# Tuning an antibody Fv against a DUF2158 domain

An arginine near the target's N terminus was the most distinctive residue of this site, met by both antibody chains at once. The target was a DUF2158 domain-containing protein from Pseudomonadota, possibly a single domain of it.

Target sequence: MGIRENFKVGSKVVLNSGGPVMTVKSVESTPLSVRYWCQWFAGKKLEQGQFPQDSLEPVPEAGE

Starting Fv: VH: EVQLVESGGGLVQPGGSLRLSCAASGFTISNYEIHWVRQAPGKGLEWVASIDVDKDDKYYADSVKGRFTISADTSKNTAYLQMNSLRAEDTAVYYCARMDTGGGFLRIDYWGQGTLVTVSS VL: DIQMTQSPSSLSASVGDRVTITCRASQSINRRLAWYQQKPGKAPKLLIYSASRLQSGVPSRFSGSRSGTDFTLTISSLQPEDFATYYCQQQYYNVFTFGQGTKVEIK

Structure prediction before any mutation:
Amino acid sequence: MGIRENFKVGSKVVLNSGGPVMTVKSVESTPLSVRYWCQWFAGKKLEQGQFPQDSLEPVPEAGE
Amino acid sequence: EVQLVESGGGLVQPGGSLRLSCAASGFTISNYEIHWVRQAPGKGLEWVASIDVDKDDKYYADSVKGRFTISADTSKNTAYLQMNSLRAEDTAVYYCARMDTGGGFLRIDYWGQGTLVTVSS
Amino acid sequence: DIQMTQSPSSLSASVGDRVTITCRASQSINRRLAWYQQKPGKAPKLLIYSASRLQSGVPSRFSGSRSGTDFTLTISSLQPEDFATYYCQQQYYNVFTFGQGTKVEIK
Repeated sequence: MGIRENFKVGSKVVLNSGGPVMTVKSVESTPLSVRYWCQWFAGKKLEQGQFPQDSLEPVPEAGE
Repeated sequence: EVQLVESGGGLVQPGGSLRLSCAASGFTISNYEIHWVRQAPGKGLEWVASIDVDKDDKYYADSVKGRFTISADTSKNTAYLQMNSLRAEDTAVYYCARMDTGGGFLRIDYWGQGTLVTVSS
Repeated sequence: DIQMTQSPSSLSASVGDRVTITCRASQSINRRLAWYQQKPGKAPKLLIYSASRLQSGVPSRFSGSRSGTDFTLTISSLQPEDFATYYCQQQYYNVFTFGQGTKVEIK
């Protein structure tokens, strides 16, 4: 069976190592690999990068 | 109040068919996944099938693949499990359950009461 | 195939004991593991999701942890209502495999 896709376009994610909250822009999926293009702001500059699913964690919903 | 109510269980002979229903209330199934999980008498839980209702993506355990079909009717807010070519080892209580996938956290947070399926000559 | 192996299959304990149940995945599932409690004649109840996150309404004596492919459910001080069967479930693959269960009985 294939690896489940955890996130959709628009999902909020963060790297396991920390850093800024990122928005999922697109998903690239095969039976053996799920990768996400993510976007975030560094100040006013829009940045983007591609990350494997296992390096990303979901961001909890706003609230305490 | 979130509720899931299973129906359609009963006694059936080997090779027979049954259709289970999972009627949902208090939430809209198109925003969730619906899972079927069964438990044979005195045994553990066994995942059977799931559907992402919005995408119509369906997955099955190997033990039921080709024999069972999961589906959903959003106009009735109800999911179904069509069980064909039933075998003695399919005898179990069948639960339907809701999986919340919000924010990428996966939680099977509500379960029905279960419906008993007995496959016996 | 992904297999989830729980240990022990059963245990006997007294009220107030610290209880530890383990679940091993046959391959990496990251942190995508849930723990459930089930009492006789009832549907399962979610305790822990994402390996270590406590579900709303679940007492804080329940906790979950992960070391690689080994996952642990801990009850810090067993209460009378905690005598039940506990199941782990992997949620990394699209076949949502359960462990075989661990029955916790009163000594």

Every structure and outcome here came from computer prediction, with nothing measured at the bench. HC and LC denote the antibody's heavy and light chains, each numbered sequentially, and residues without a prefix belong to the target. Each mutant was compared with the template, meaning the best design so far.

Initially, that arginine, R4, formed a salt bridge with HC E33 and packed against HC L106, LC N94 and LC F96. CDR-L3 ran along M1 to R4, while CDR-H3 reached P58 and P60.

## HC G104I and LC Y92M

HC G104, in CDR-H3, grazed N6, F7 and P58. LC Y92, in CDR-L3, packed against I3 and D54, hydrogen-bonded to D54, and made a backbone-to-backbone hydrogen bond with R4. The double mutant was predicted to bind far worse. It gave no reliable pose, and either substitution could have been responsible.

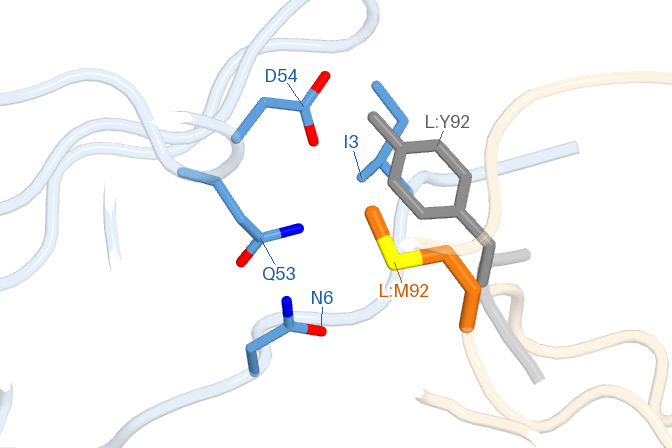
LC Y92M near I3, N6, Q53 and D54, with the old side chain gray, the new one orange and target residues blue. Dashes in these pictures mark polar contacts in a single prediction; only those that persist from model to model count as bonds in the text.

## LC R53S

LC R53, in CDR-L2, only brushed P60. With serine there, predicted binding was essentially unchanged. The serine made no consistent contact, suggesting that the arginine had contributed little.

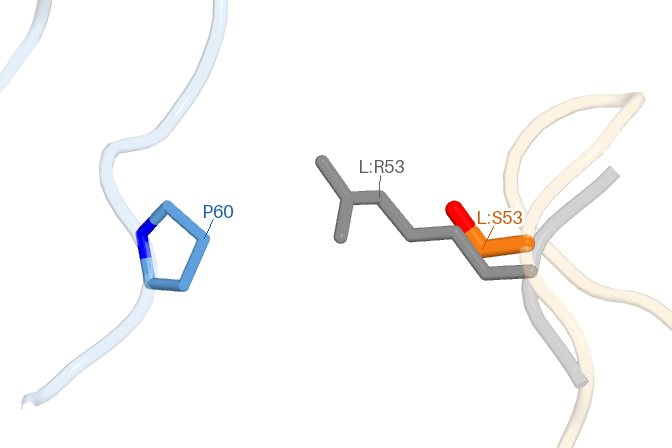
LC R53S beside P60.

## LC Y92F

This substitution removed only the hydroxyl from the tyrosine that contacted I3, R4 and D54. The mutant was predicted to bind far worse, and no convincing complex emerged. Because phenylalanine kept the ring, the hydroxyl's hydrogen bond to D54 was probably important.

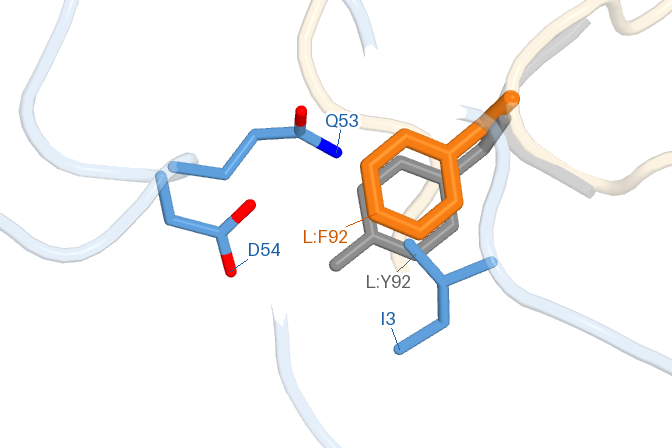
LC Y92F with I3, Q53 and D54.

## HC G103Y

HC G103, in CDR-H3, lay lightly against F7, P58 and V59. Tyrosine was predicted to bind about as well. Its ring packed on E61, apparently finding room at the edge of the site without adding much.

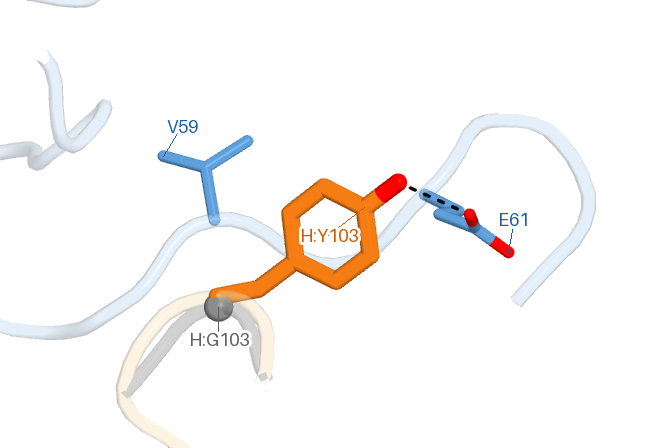
HC G103Y near V59 and E61.

## HC K55R

HC K55, in CDR-H2, had no stable partner on the target. Arginine made no real difference to predicted binding. It did form a salt bridge with E5, but exposed charge pairs often barely repay the cost of shedding water, which may have applied here.

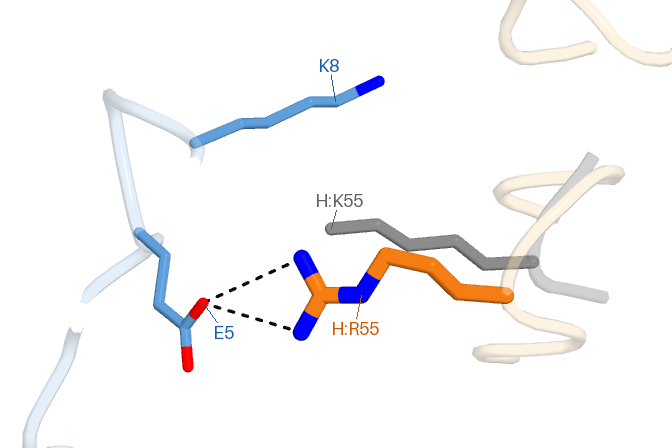
HC K55R with E5 and K8.

## LC Y93I

LC Y93, in CDR-L3, packed on I3. The isoleucine mutant was predicted to bind far worse and could not be placed with confidence. A branched aliphatic side chain was perhaps a poor stand-in for the broad, flat ring.

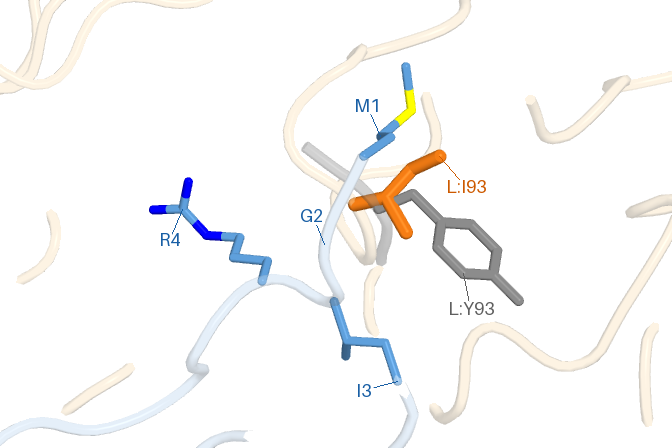
LC Y93I alongside M1, G2, I3 and R4.

## LC Y93K

Next, the same tyrosine lying against I3 became lysine. Predicted binding again fell sharply, leaving the pose uncertain. With both a hydrophobic and a charged replacement faring badly, loss of the ring was the simplest explanation.

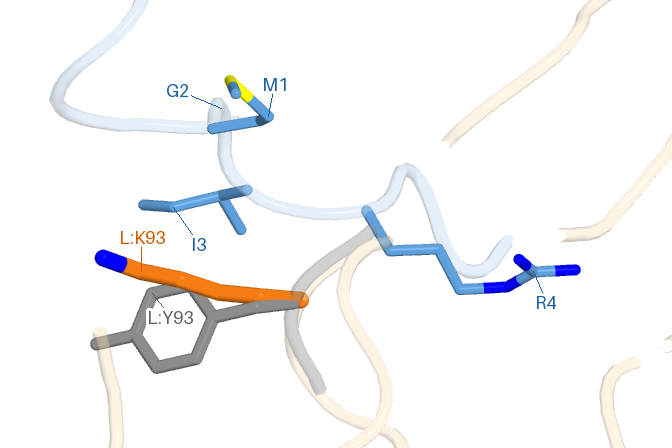
LC Y93K alongside M1, G2, I3 and R4.

## LC Y92I and LC Y93L

Both tyrosines had packed on I3, and LC Y92 had also held R4 and D54. This mutant was predicted to bind far worse, with no dependable arrangement on the target. The result matched the single substitutions at these positions, though the damage could not be apportioned.

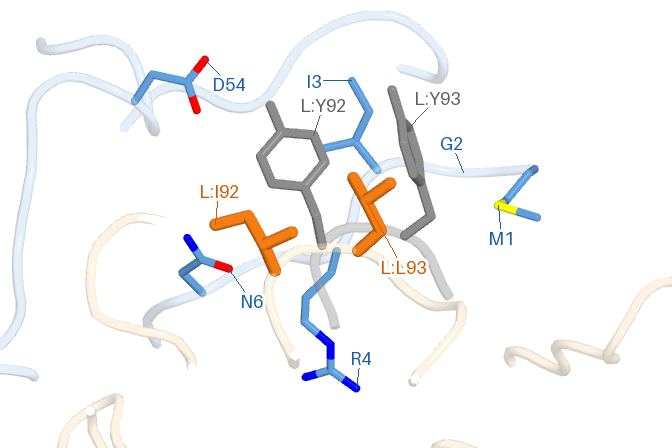
LC Y92I and LC Y93L near M1 to R4, N6 and D54.

## HC F105W and LC N94D

HC F105 rested on P58 and P60, while LC N94 packed on R4 and shared a backbone hydrogen bond with G2. The pair was predicted to bind better and became the template.

HC W105 packed on P58. LC D94 kept the backbone bond, packed on G2 and added a hydrogen bond to its backbone. Indoles stack well on proline, and carboxylates readily accept bonds from backbone amides, so either change could have helped.

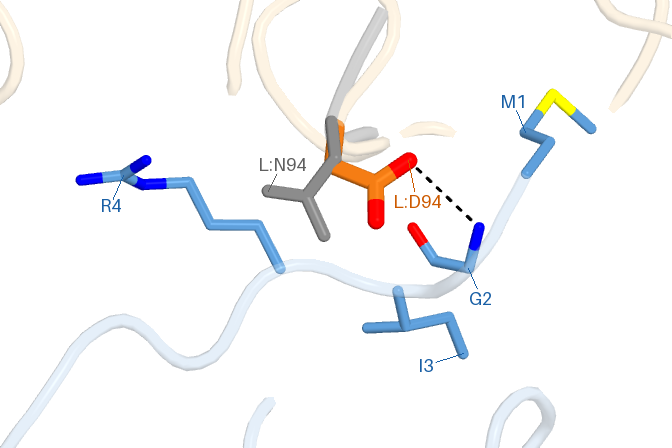
LC N94D against M1, G2, I3 and R4.

## HC G104Y and LC N30H

HC G104 still skimmed N6, F7 and P58, and LC N30, in CDR-L1, hydrogen-bonded to the backbone and side chain of D54. Together the substitutions were predicted to bind far worse. No credible pose remained to show whether crowding in CDR-H3 or disruption at D54 was the cause.

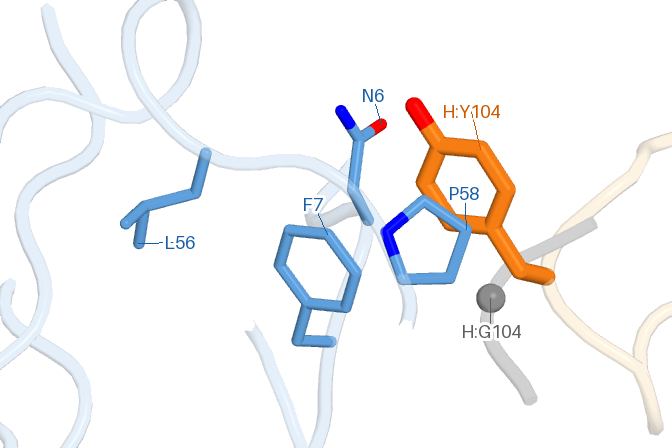
HC G104Y near N6, F7, L56 and P58.

## LC R32W

LC R32, in CDR-L1, packed on N6. The tryptophan mutant was predicted to bind better and was carried forward. Its ring lay on P58, and neighboring LC R31 gained a salt bridge with E57. The large, rigid indole probably covered this patch better than a flexible charged chain had.

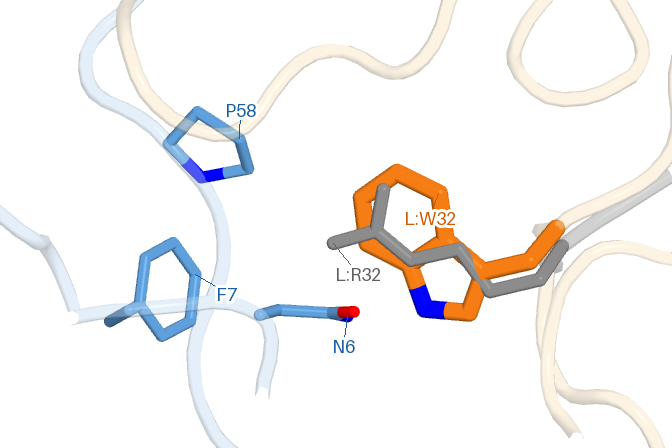
LC R32W with N6, F7 and P58.

## HC G103A and LC F96W

HC G103 made glancing contact with F7 and P58, and LC F96 packed on R4. Predicted binding was worse for this pair. The alanine remained marginal, LC W96 hardly reached R4, and packing was lost between LC I2 and M1 and between LC Y92 and D54. The larger ring may have displaced CDR-L3, although neither substitution was tested alone.

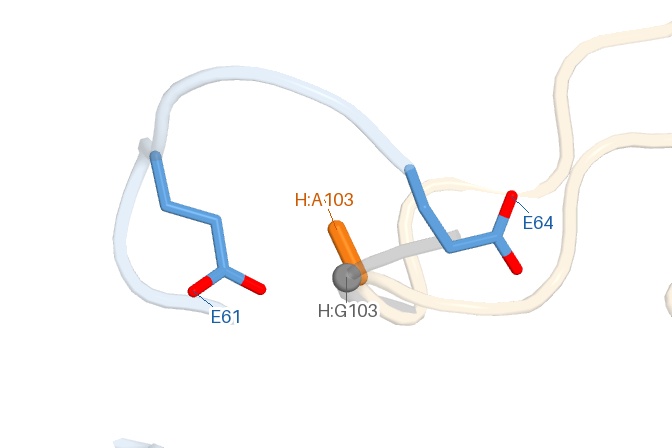
HC G103A near E61 and E64.

## HC W105L

HC W105 sat on P58. With leucine in its place, the Fv was predicted to bind far worse. The leucine touched P58 and E61, and LC R31 gained hydrogen bonds to N16 and the backbone of L56. Those additions did not compensate, suggesting that P58 needed an aromatic face here.

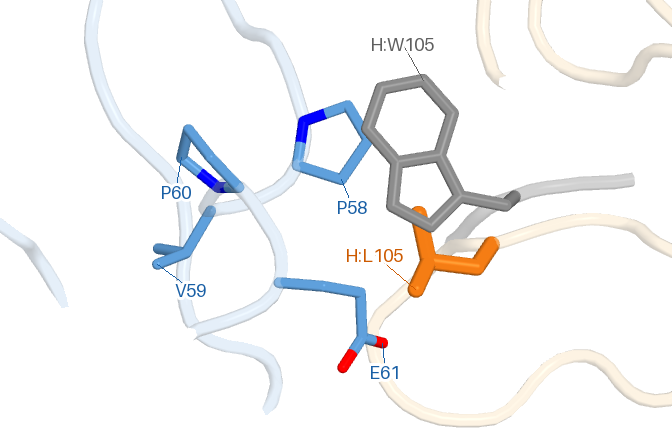
HC W105L beside P58, V59, P60 and E61.

## HC G104A

Here the glycine bordering N6, F7 and P58 gained just a methyl group. The mutant was predicted to bind worse. The alanine grazed P58 and E61, HC D52 formed a salt bridge with K8, and HC M99 and HC L106 packed on R4 and N6 respectively.

These gains did not explain the decline. The loop may have needed glycine's backbone freedom, which would also fit the earlier double mutants at this position.

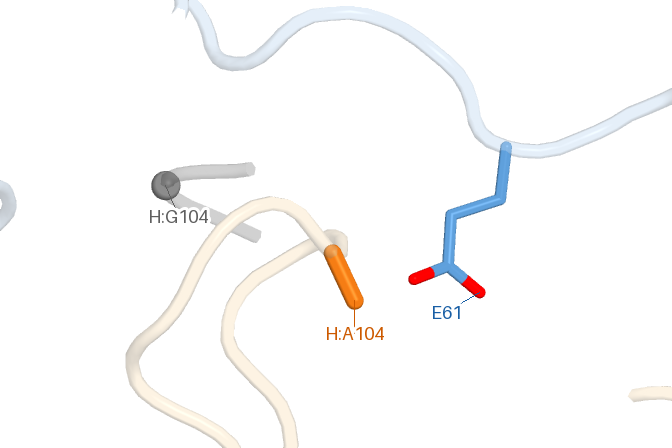
HC G104A near E61, with the old binder superimposed on the new pose.

## HC G103I and LC W32Y

HC G103 lightly touched F7 and P58, and LC W32 packed on P58. The combination was predicted to bind far worse. The isoleucine packed on E61, and the tyrosine hydrogen-bonded to N6 instead of covering P58.

Elsewhere, HC D52 and HC D54 paired with K8, HC W105 touched E57, and LC R53 lost a salt bridge with E64 that the template had acquired. Losing the indole was a plausible cause, but a branched residue could also have strained CDR-H3.

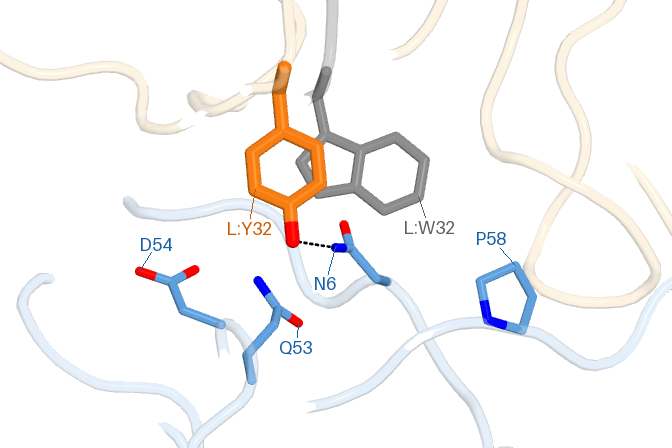
LC W32Y with N6, Q53, D54 and P58.

## LC Y92V

In the updated template, LC Y92 still engaged I3, R4 and D54. Valine was predicted to bind far worse, and the Fv found no trustworthy pose. Like every other replacement here, it lacked the hydroxyl, which again pointed to the bond with D54.

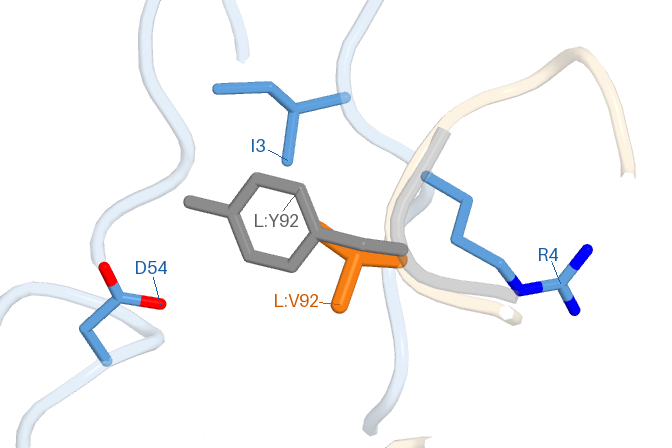
LC Y92V near I3, R4 and D54.

## LC R31F

LC R31 formed a salt bridge with E57. The phenylalanine mutant was predicted to bind better and became the template. Its ring packed on E57 and P58, LC W32 shifted from P58 to F7, and LC Q91 gained a backbone hydrogen bond to N6.

HC L106 lost its packing on R4, and LC N30 lost its bond to the D54 side chain. Covering the strand with a ring was apparently worth more than these contacts and the salt bridge.

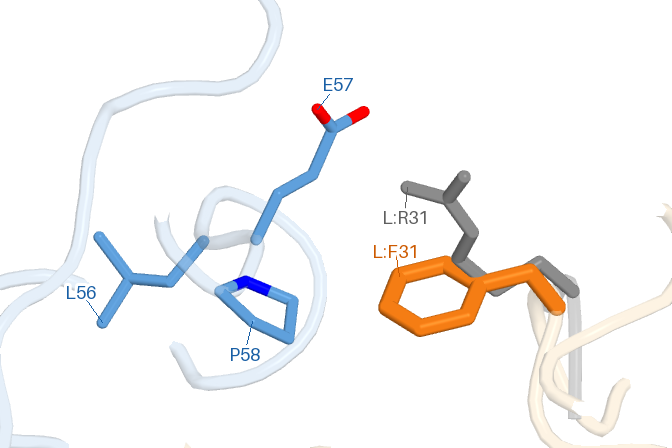
LC R31F against L56, E57 and P58.

## The resulting design

The best design carried HC F105W with LC R31F, R32W and N94D. It was predicted to bind far better than the starting Fv, with a confidently modelled interface.

Final Fv: VH: EVQLVESGGGLVQPGGSLRLSCAASGFTISNYEIHWVRQAPGKGLEWVASIDVDKDDKYYADSVKGRFTISADTSKNTAYLQMNSLRAEDTAVYYCARMDTGGGWLRIDYWGQGTLVTVSS VL: DIQMTQSPSSLSASVGDRVTITCRASQSINFWLAWYQQKPGKAPKLLIYSASRLQSGVPSRFSGSRSGTDFTLTISSLQPEDFATYYCQQQYYDVFTFGQGTKVEIK

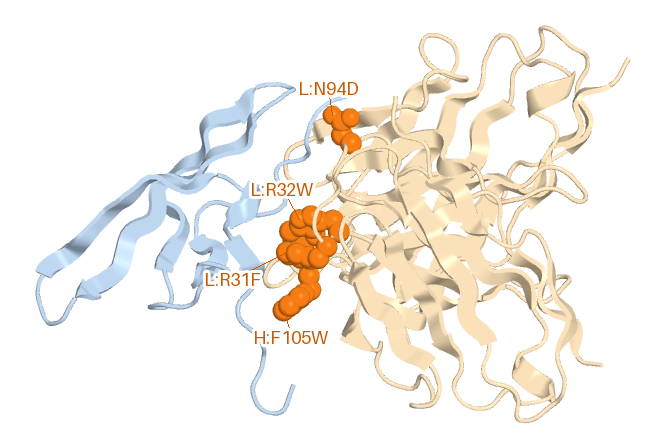
The final complex, with the target pale blue, the binder pale orange and the side chains that differ from the start as orange spheres.

## What this target wanted

The predictions favored a CDR-L3 that followed the target's N terminus, with backbone hydrogen bonds to G2 and R4. Tyrosine was preferred at LC 92, for I3 and D54, and at LC 93, for M1 and I3. LC D94 fitted against G2, though its benefit was never isolated. HC E33 and LC F96 held R4, and LC N30 bonded to the D54 backbone.

Around the neighboring strand and loop, the predictions favored aromatic faces: LC F31 on E57 and P58, HC W105 on P58, and LC W32 on N6 and F7. They argued against replacing either CDR-L3 tyrosine, adding a side chain at HC 104, or putting leucine at HC 105. Extra peripheral contacts, whether a salt bridge to E5 or packing on E61, brought no predicted gain.